# Nanobody variants against Arabidopsis VAMP727

The target was the longin domain of vesicle-associated membrane protein 727 from Arabidopsis thaliana.

Target sequence: LIYSFVAKGTVVLAEHTPYSGNFSTIAVQCLQKLPTNSSKYTYSCDGHTFNFLVDNGFVFLVVADESTGRSVPFVFLERVKEDFKKRYEASIKNDERHPLADEDEDDDLFGDRFSVAYNLDREFGPIL

Starting nanobody, numbered sequentially like the target: QVQLQESGGGLVQAGGSLRLSCTTSGFTERFGYDSWFRQAPGEEREFVGAILVIFGTTDYADSVKGRFTISRDNAKNTFYLQMNSLKTEDTAVYYCAKTRPFGYTEHEEDYAYWGQGTQVTVSS

A model of the two together, with the target as the first chain:
């Protein structure tokens, strides 16, 4: 696996790569062209796959060598998604609620976590 | 092996227009950029603009933005530089180039393939 990120809509929250290259720019452009009603898809080009898993407005991406096949990338993405949901459970519930539910002190702590690019990079980047 | 050949260079008056072509033989990297550079005598080669092959998004140097346009014709394996409102400072040898996959547009070291160059001369 070559590059991975988690995003909310088109805002990248955390990313990881052990390699040098312009993966993020290309991945973000792929992200902007995703169909609105699909939970999984893959772009395959030039010996690489860009694999997307969409859940509840969150997008989980992994770039892999094409020789890896498609099952390994999506097993990875499902695991990353479950780890993300567990770690940010309260923040996800707050993001889904109407503002009228914001009197909870936890609500204030998590209110803007998903609106700032790379805001989760330190916390979730190593898990990616 | 990918090979690039520029054409369309020549002499043009200031305010005029010229279209350069870059014909590609061999495999085209869809996650790469098709780009134009130029080099005036005694100066370093400079980035002019690029088009991302897979999505057609473009980026240009500030000095040419609004005057130059890059496009592709996939059926002909050719990409173009349309140069409008030409100025004498646009006089240079123009090179087409292609990045490796995932290369950065302004990093010459990320370009795997280069053409030989074509002269553009803008007279007053």
């Amino acid at each position: 696996l070559i590059y991975s990120f988690v995003a909310k809509g088109t805002v990248v929250l955390a990313e990881h790569t052990p390699y040098s290259g312009n993966f993020s720019t290309i991945a973000v452009q792929c992200l902007q062209k995703l169909p609105t009603n699909s939970s999984k898809y893959t772009y395959s080009c030039d010996g690489h796959t860009f694999n997307f898993l969409v859940d509840n407005g969150f997008v989980f991406l992994v770039v892999a060598d094409e020789s890896t096949g498609r099952s390994v990338p999506f097993v990875f993405l499902e695991r990353v998604k479950e780890d993300f949901k567990k770690r940010y459970e309260a923040s996800i519930k707050n993001d889904e609620r109407h503002p009228l539910a914001d009197e909870d002190e936890d609500d204030d702590l998590f209110g803007d976590r998903f609106s700032v690019a790379y805001n989760l990079d330190r916390e979730f980047g190593p898990i990616l | 092996q990918v090979q690039l050949q520029e054409s369309g260079g020549g002499l043009v008056q200031a305010g005029g227009s010229l279209r350069l072509s870059c014909t590609t033989s061999g495999f085209t990297e869809r996650f790469g950029y098709d780009s134009w550079f130029r080099q005036a005598p005694g100066e370093e080669r400079e980035f002019v603009g690029a088009i991302l092959v897979i999505f057609g998004t473009t980026d240009y140097a500030d000095s040419v933005k609004g005057r130059f346009t890059i496009s592709r014709d996939n059926a002909k394996n050719t990409f173009y530089l349309q140069m409008n409102s030409l100025k004498t400072e646009d006089t240079a040898v123009y090179y087409c180039a292609k990045t490796r996959p995932f290369g950065y547009t302004e990093h010459e070291e990320d370009y795997a393939y280069w053409g030989q160059g074509t002269q553009v001369t803008v007279s007053s």

All structures and outcomes here were computed by a model, and none was tested experimentally.

## Bulky side chains across the three loops

The first mutant combined F31W in the nanobody's CDR1, T57L in CDR2 and F102I in CDR3, and was predicted to bind worse than the start. Neither protein could be placed reliably on the target, so there were no contacts to explain the difference. The start remained the parent sequence, the best design so far and the basis for the next mutant.

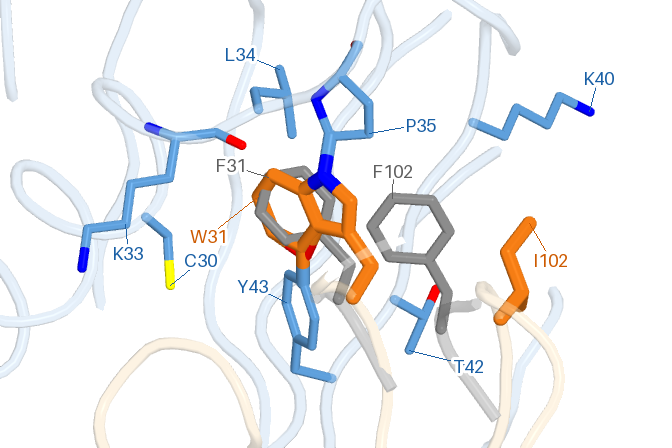
F31W and F102I are shown near target C30, K33 and Y43, with the old binder laid onto the new pose, old side chains gray, new ones orange and target residues blue. Throughout, dashed lines are the polar contacts of just the one model drawn; the text counts only contacts that most of the models share.

Pairing F31W with F55L in CDR2 was computed to be unfavorable. One aromatic side chain grew and another became aliphatic, but without a trustworthy pose or separate mutants, neither change could be blamed.

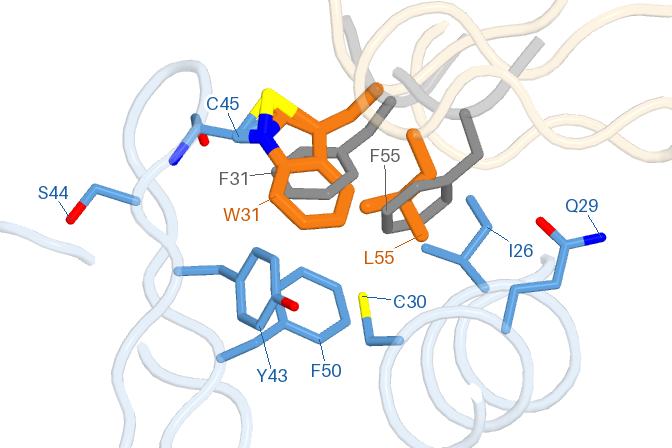
F31W and F55L are shown with target I26, Q29, C30, Y43, C45 and F50.

The mutant carrying R30Y in CDR1 and F55Y was predicted to bind worse. It lost a positive charge at position 30 and gained a hydroxyl at 55. Its placement was again uncertain, leaving the cause open.

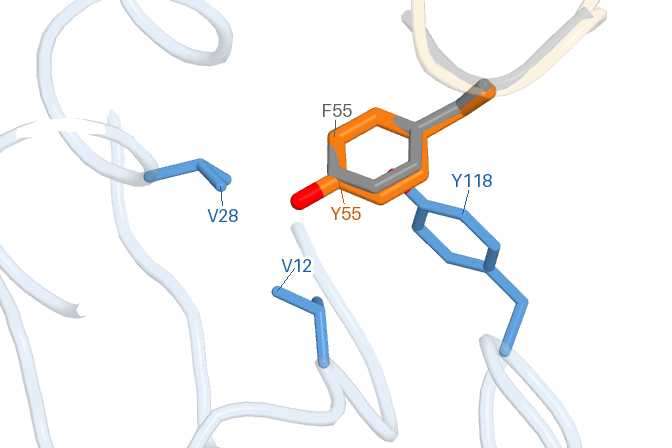
F55Y is shown near target V12, V28 and Y118, with the old binder superposed on the new pose.

F31Y alone was computed to be unfavorable. Here the cost could be assigned to a single added hydroxyl. That suggested position 31 disliked extra length or polarity, although there was still no dependable complex to inspect.

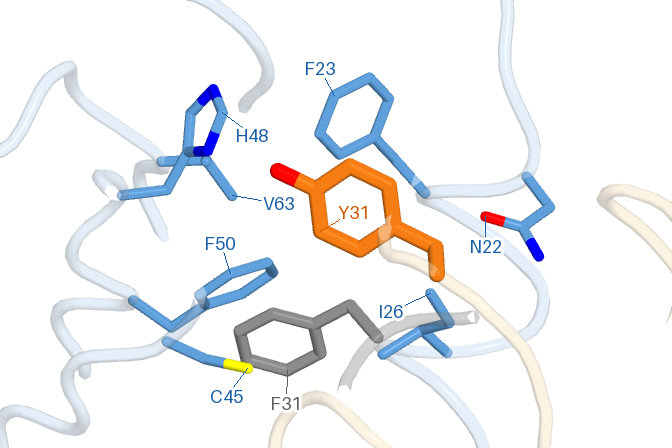
F31Y is shown among target F23, I26, C45, H48 and F50.

With L52S in CDR2 and Y104L in CDR3, the nanobody was predicted to bind worse. Both side chains became smaller, which might have removed useful surface, but the binding geometry remained unresolved.

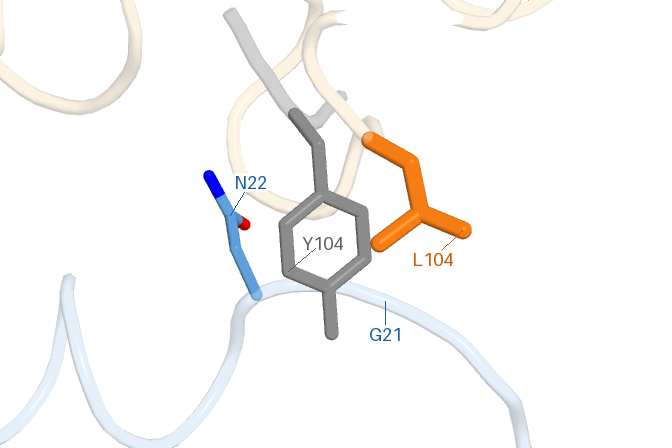
Y104L is shown beside target G21 and N22.

Combining R30Y with L52V was computed to be unfavorable. Both mutants containing R30Y had now fallen short, but each had a second mutation and neither gave interpretable contacts. The parent sequence was still the start.

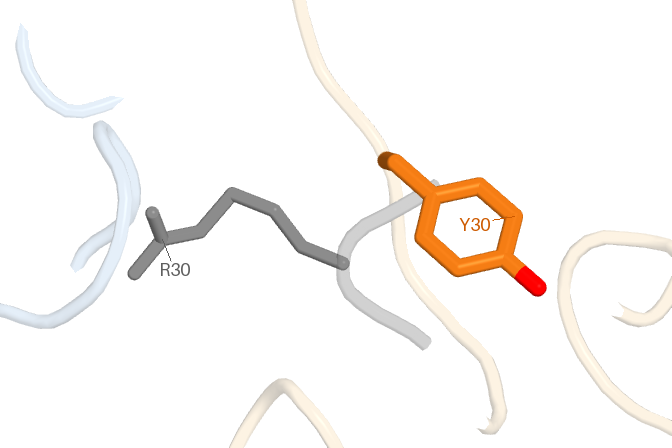
R30Y is shown with the old binder laid onto the new pose and no target residue close enough to draw.

## The CDR1 and CDR2 side of the interface

E29S, a single mutation in CDR1, was predicted to bind better. The nanobody now took up a credible pose, in which its S29 just grazed target D46. A glutamate there would have put two negative charges close together, so the gain probably came from relieving repulsion more than from anything serine contributed. This mutant became the parent sequence.

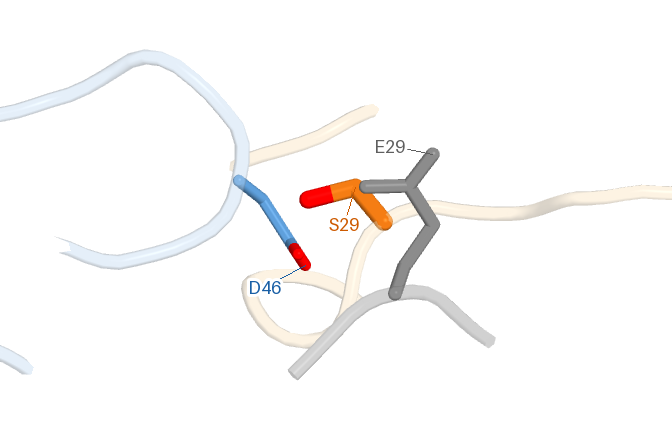
E29S is shown next to target D46.

The triple mutant L52N, F55H and R100S, spanning CDR2 and CDR3, was predicted to bind far worse. In the parent sequence, L52 rested on target I26, and F55 lay along the target helix against I26, Q29, C30 and K33. Binder R100 made a hydrogen bond to the backbone of target S20. The mutant had no reliable pose. More polar side chains plausibly suited the helix surface poorly, and serine lacked arginine's reach, but these effects could not be separated.

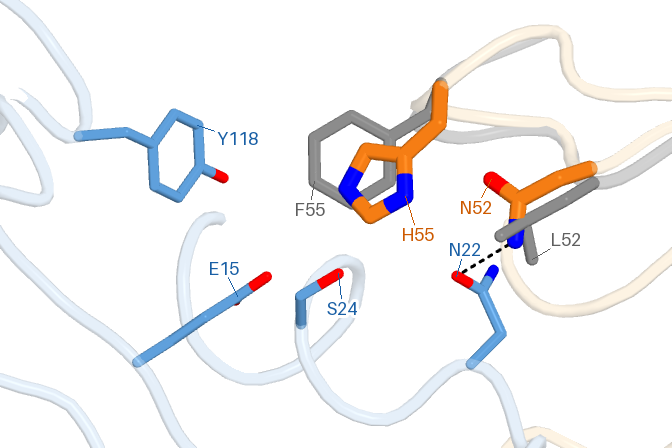
F55H and L52N are shown with target E15, N22, S24 and Y118, the old binder overlaid on the new pose.

On its own, I54S in CDR2 was computed to be strongly unfavorable. Binder I54 had made only glancing contact with target C45, yet the serine mutant could no longer be docked with confidence. So light a contact did not explain so large a loss. Isoleucine may have covered a nonpolar patch on the target strand or helped shape its own loop.

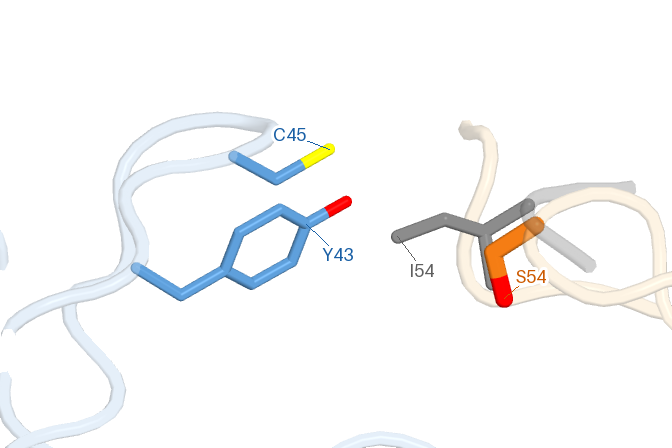
I54S is shown beside target Y43 and C45.

The R30L mutant was predicted to bind worse. Binder R30 had lain against target C45 and engaged target D46 through both a backbone hydrogen bond and a salt bridge. With leucine the pose became uncertain. A long, positively charged side chain seemed better suited to this acidic spot than a branched hydrocarbon, though the mutation did not distinguish charge from shape.

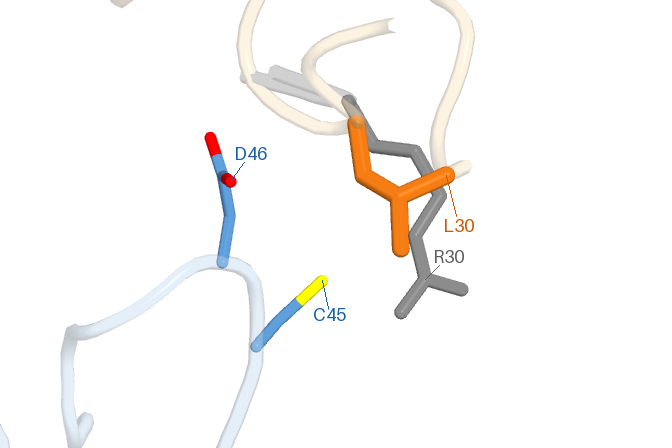
R30L is shown with target C45 and D46.

Together, S29N, F31M and T57S were computed to be favorable, and all three entered the parent sequence. Binder N29 only brushed target D46, as serine had, and S57 kept threonine's hydrogen bond to target Q29. Binder M31 occupied the same site as phenylalanine, against target I26, C45, D46, H48 and F50, and added a backbone hydrogen bond to D46. A flexible nonpolar side chain may have let the main chain settle closer, but no mutation was isolated. Binder R30 also lost its salt bridge to target D46, so that pairing appeared dispensable.

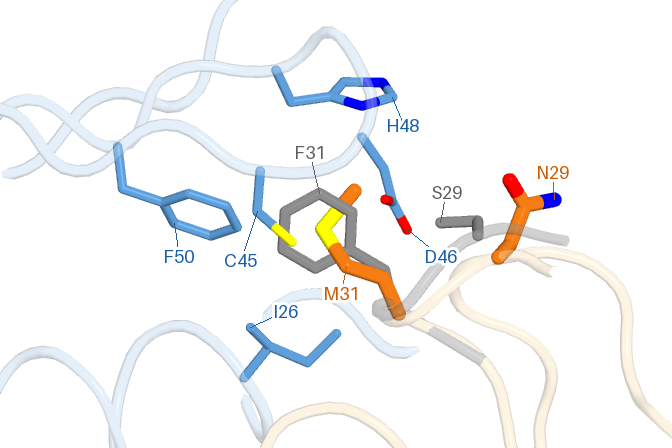
F31M and S29N are shown with target I26, C45, D46, H48 and F50.

## CDR3 and its neighboring loops

With N29R and F102Y, the nanobody was predicted to bind much worse. Binder N29 had been peripheral, whereas F102 had nestled among target G21, N22, F23, I26, H48 and F50, with a main-chain hydrogen bond to the backbone of N22. No convincing pose survived. Burying a hydroxyl in that largely nonpolar pocket was a plausible cause, although the arginine could also have contributed.

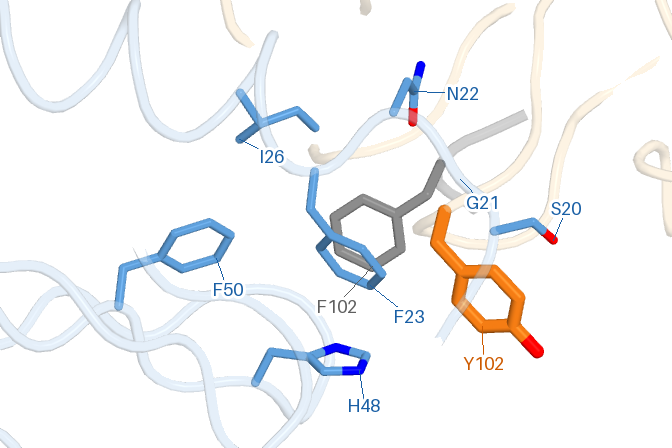
F102Y is shown among target G21, N22, F23, I26, H48 and F50.

The S57E and Y104L mutant was predicted to bind about as well as the parent sequence, and was not carried forward. Binder E57 still hydrogen-bonded to target Q29. Binder L104 stayed against target G21 and N22 but lacked tyrosine's hydrogen bond to the G21 backbone.

Nearby contacts shifted too. Target N22 gained a backbone hydrogen bond from binder M31 and packing from binder Y33. Binder F55 traded target C30 for I26, while binder L52 and I54 lost their packing against target I26 and C45, respectively. These gains and losses may have roughly cancelled.

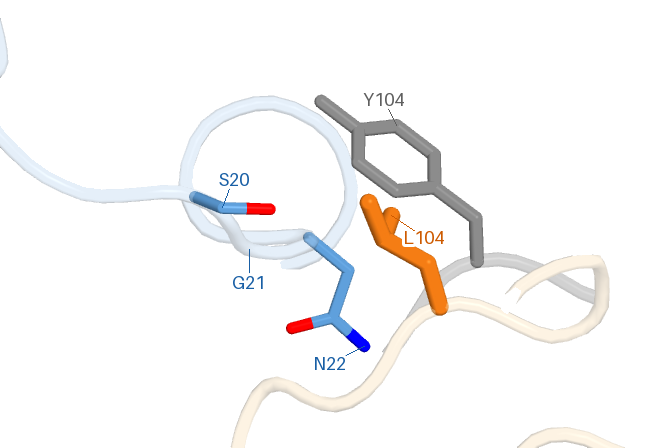
Y104L is shown with target S20, G21 and N22.

Introducing Y33Q in CDR1 together with I54R was computed to be highly unfavorable. Binder Y33 had only skimmed target N22 and T25, while I54 in this parent sequence sat against target Y43 and C45. The mutant had no dependable placement. As with I54S, a polar replacement for isoleucine accompanied a large loss, consistent with a need for nonpolar bulk there, although Y33Q could have shared the blame.

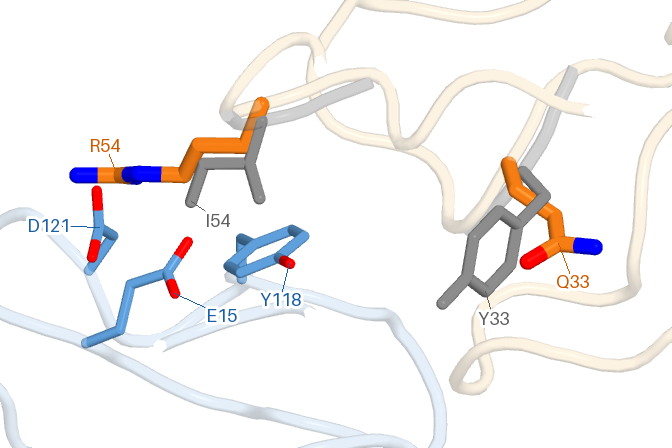
I54R and Y33Q are shown near target E15, Y118 and D121, with the old binder superposed on the new pose.

The mutant with M31L and S57T was predicted to bind better and became the parent sequence. Binder L31 retained methionine's contacts with target I26, C45, D46, H48 and F50, including the backbone hydrogen bond to D46. The restored T57 made only slight contact with target Q29, without serine's hydrogen bond, while binder Y33 gained a hydrogen bond to target N22. Leucine may have filled the site with less flexibility to lose than methionine, but the two mutations were not tested apart.

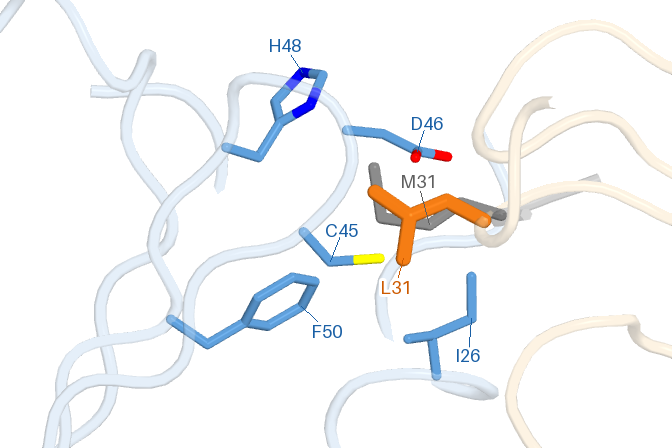
M31L is shown against target I26, C45, D46, H48 and F50.

T57Y, F102L and G103Y in combination were computed to be very unfavorable. Binder T57 and G103 had lightly touched target Q29 and N22, respectively, and F102 had filled the pocket around target F23, I26, H48 and F50. The mutant could not be positioned reliably. Leucine may have underfilled that pocket, or the tyrosines may have crowded its surroundings, particularly where one replaced a glycine that gave CDR3 conformational freedom. None of these mutations was kept.

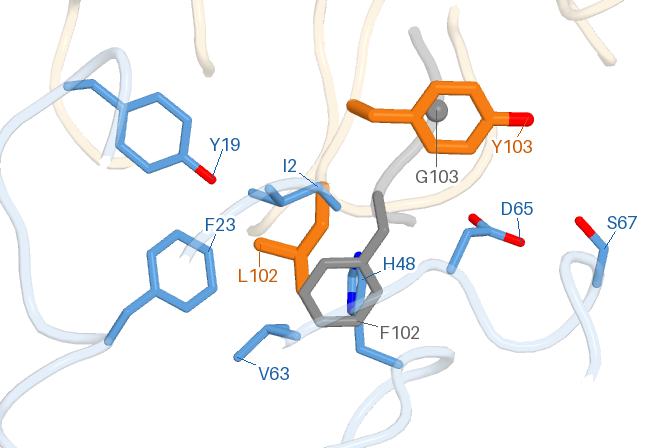
F102L and G103Y are shown near target Y19, F23, H48 and V63, with the old binder laid onto the new pose.

## The interface as a whole

The best design was the mutant made with M31L and S57T, which differed from the start only by E29N and F31L. It was predicted to bind far better than the start, with moderate confidence in its modelled interface.

Final sequence: QVQLQESGGGLVQAGGSLRLSCTTSGFTNRLGYDSWFRQAPGEEREFVGAILVIFGTTDYADSVKGRFTISRDNAKNTFYLQMNSLKTEDTAVYYCAKTRPFGYTEHEEDYAYWGQGTQVTVSS

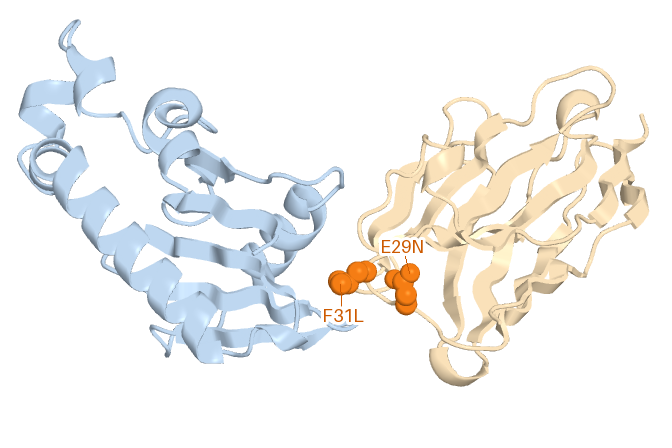
The whole final complex is shown with the target pale blue, the binder pale orange and the side chains that differ from the start as orange spheres.

The predictions favored a nonpolar center built from binder positions 31 and 102, both touching target I26, H48 and F50. Position 31 carried leucine or methionine in the best designs, and every mutant with tyrosine or tryptophan there fared worse. Position 102 did best as phenylalanine, although its replacements always came with other mutations. CDR2 extended this hydrophobic surface, with L52 on target I26, I54 on target Y43 and C45, and F55 on target Q29, C30 and K33. Of those three, the evidence for isoleucine at 54 was the most direct.

Around that center, the predictions favored hydrogen bonds to the target's loops. Binder R30 and L31 made backbone hydrogen bonds to target D46, binder Y33 bonded to target N22, and binder R100 and Y104 reached the backbone of target S20 and G21. Arginine was preferred to leucine at 30, while positions 57 and 104 allowed some variation. Position 29 was best served by a small, neutral, polar residue. The changes to avoid, by these predictions, were an acidic side chain beside target D46, polar replacements in the hydrophobic part of CDR2, and larger or hydroxyl-bearing rings in the nonpolar center.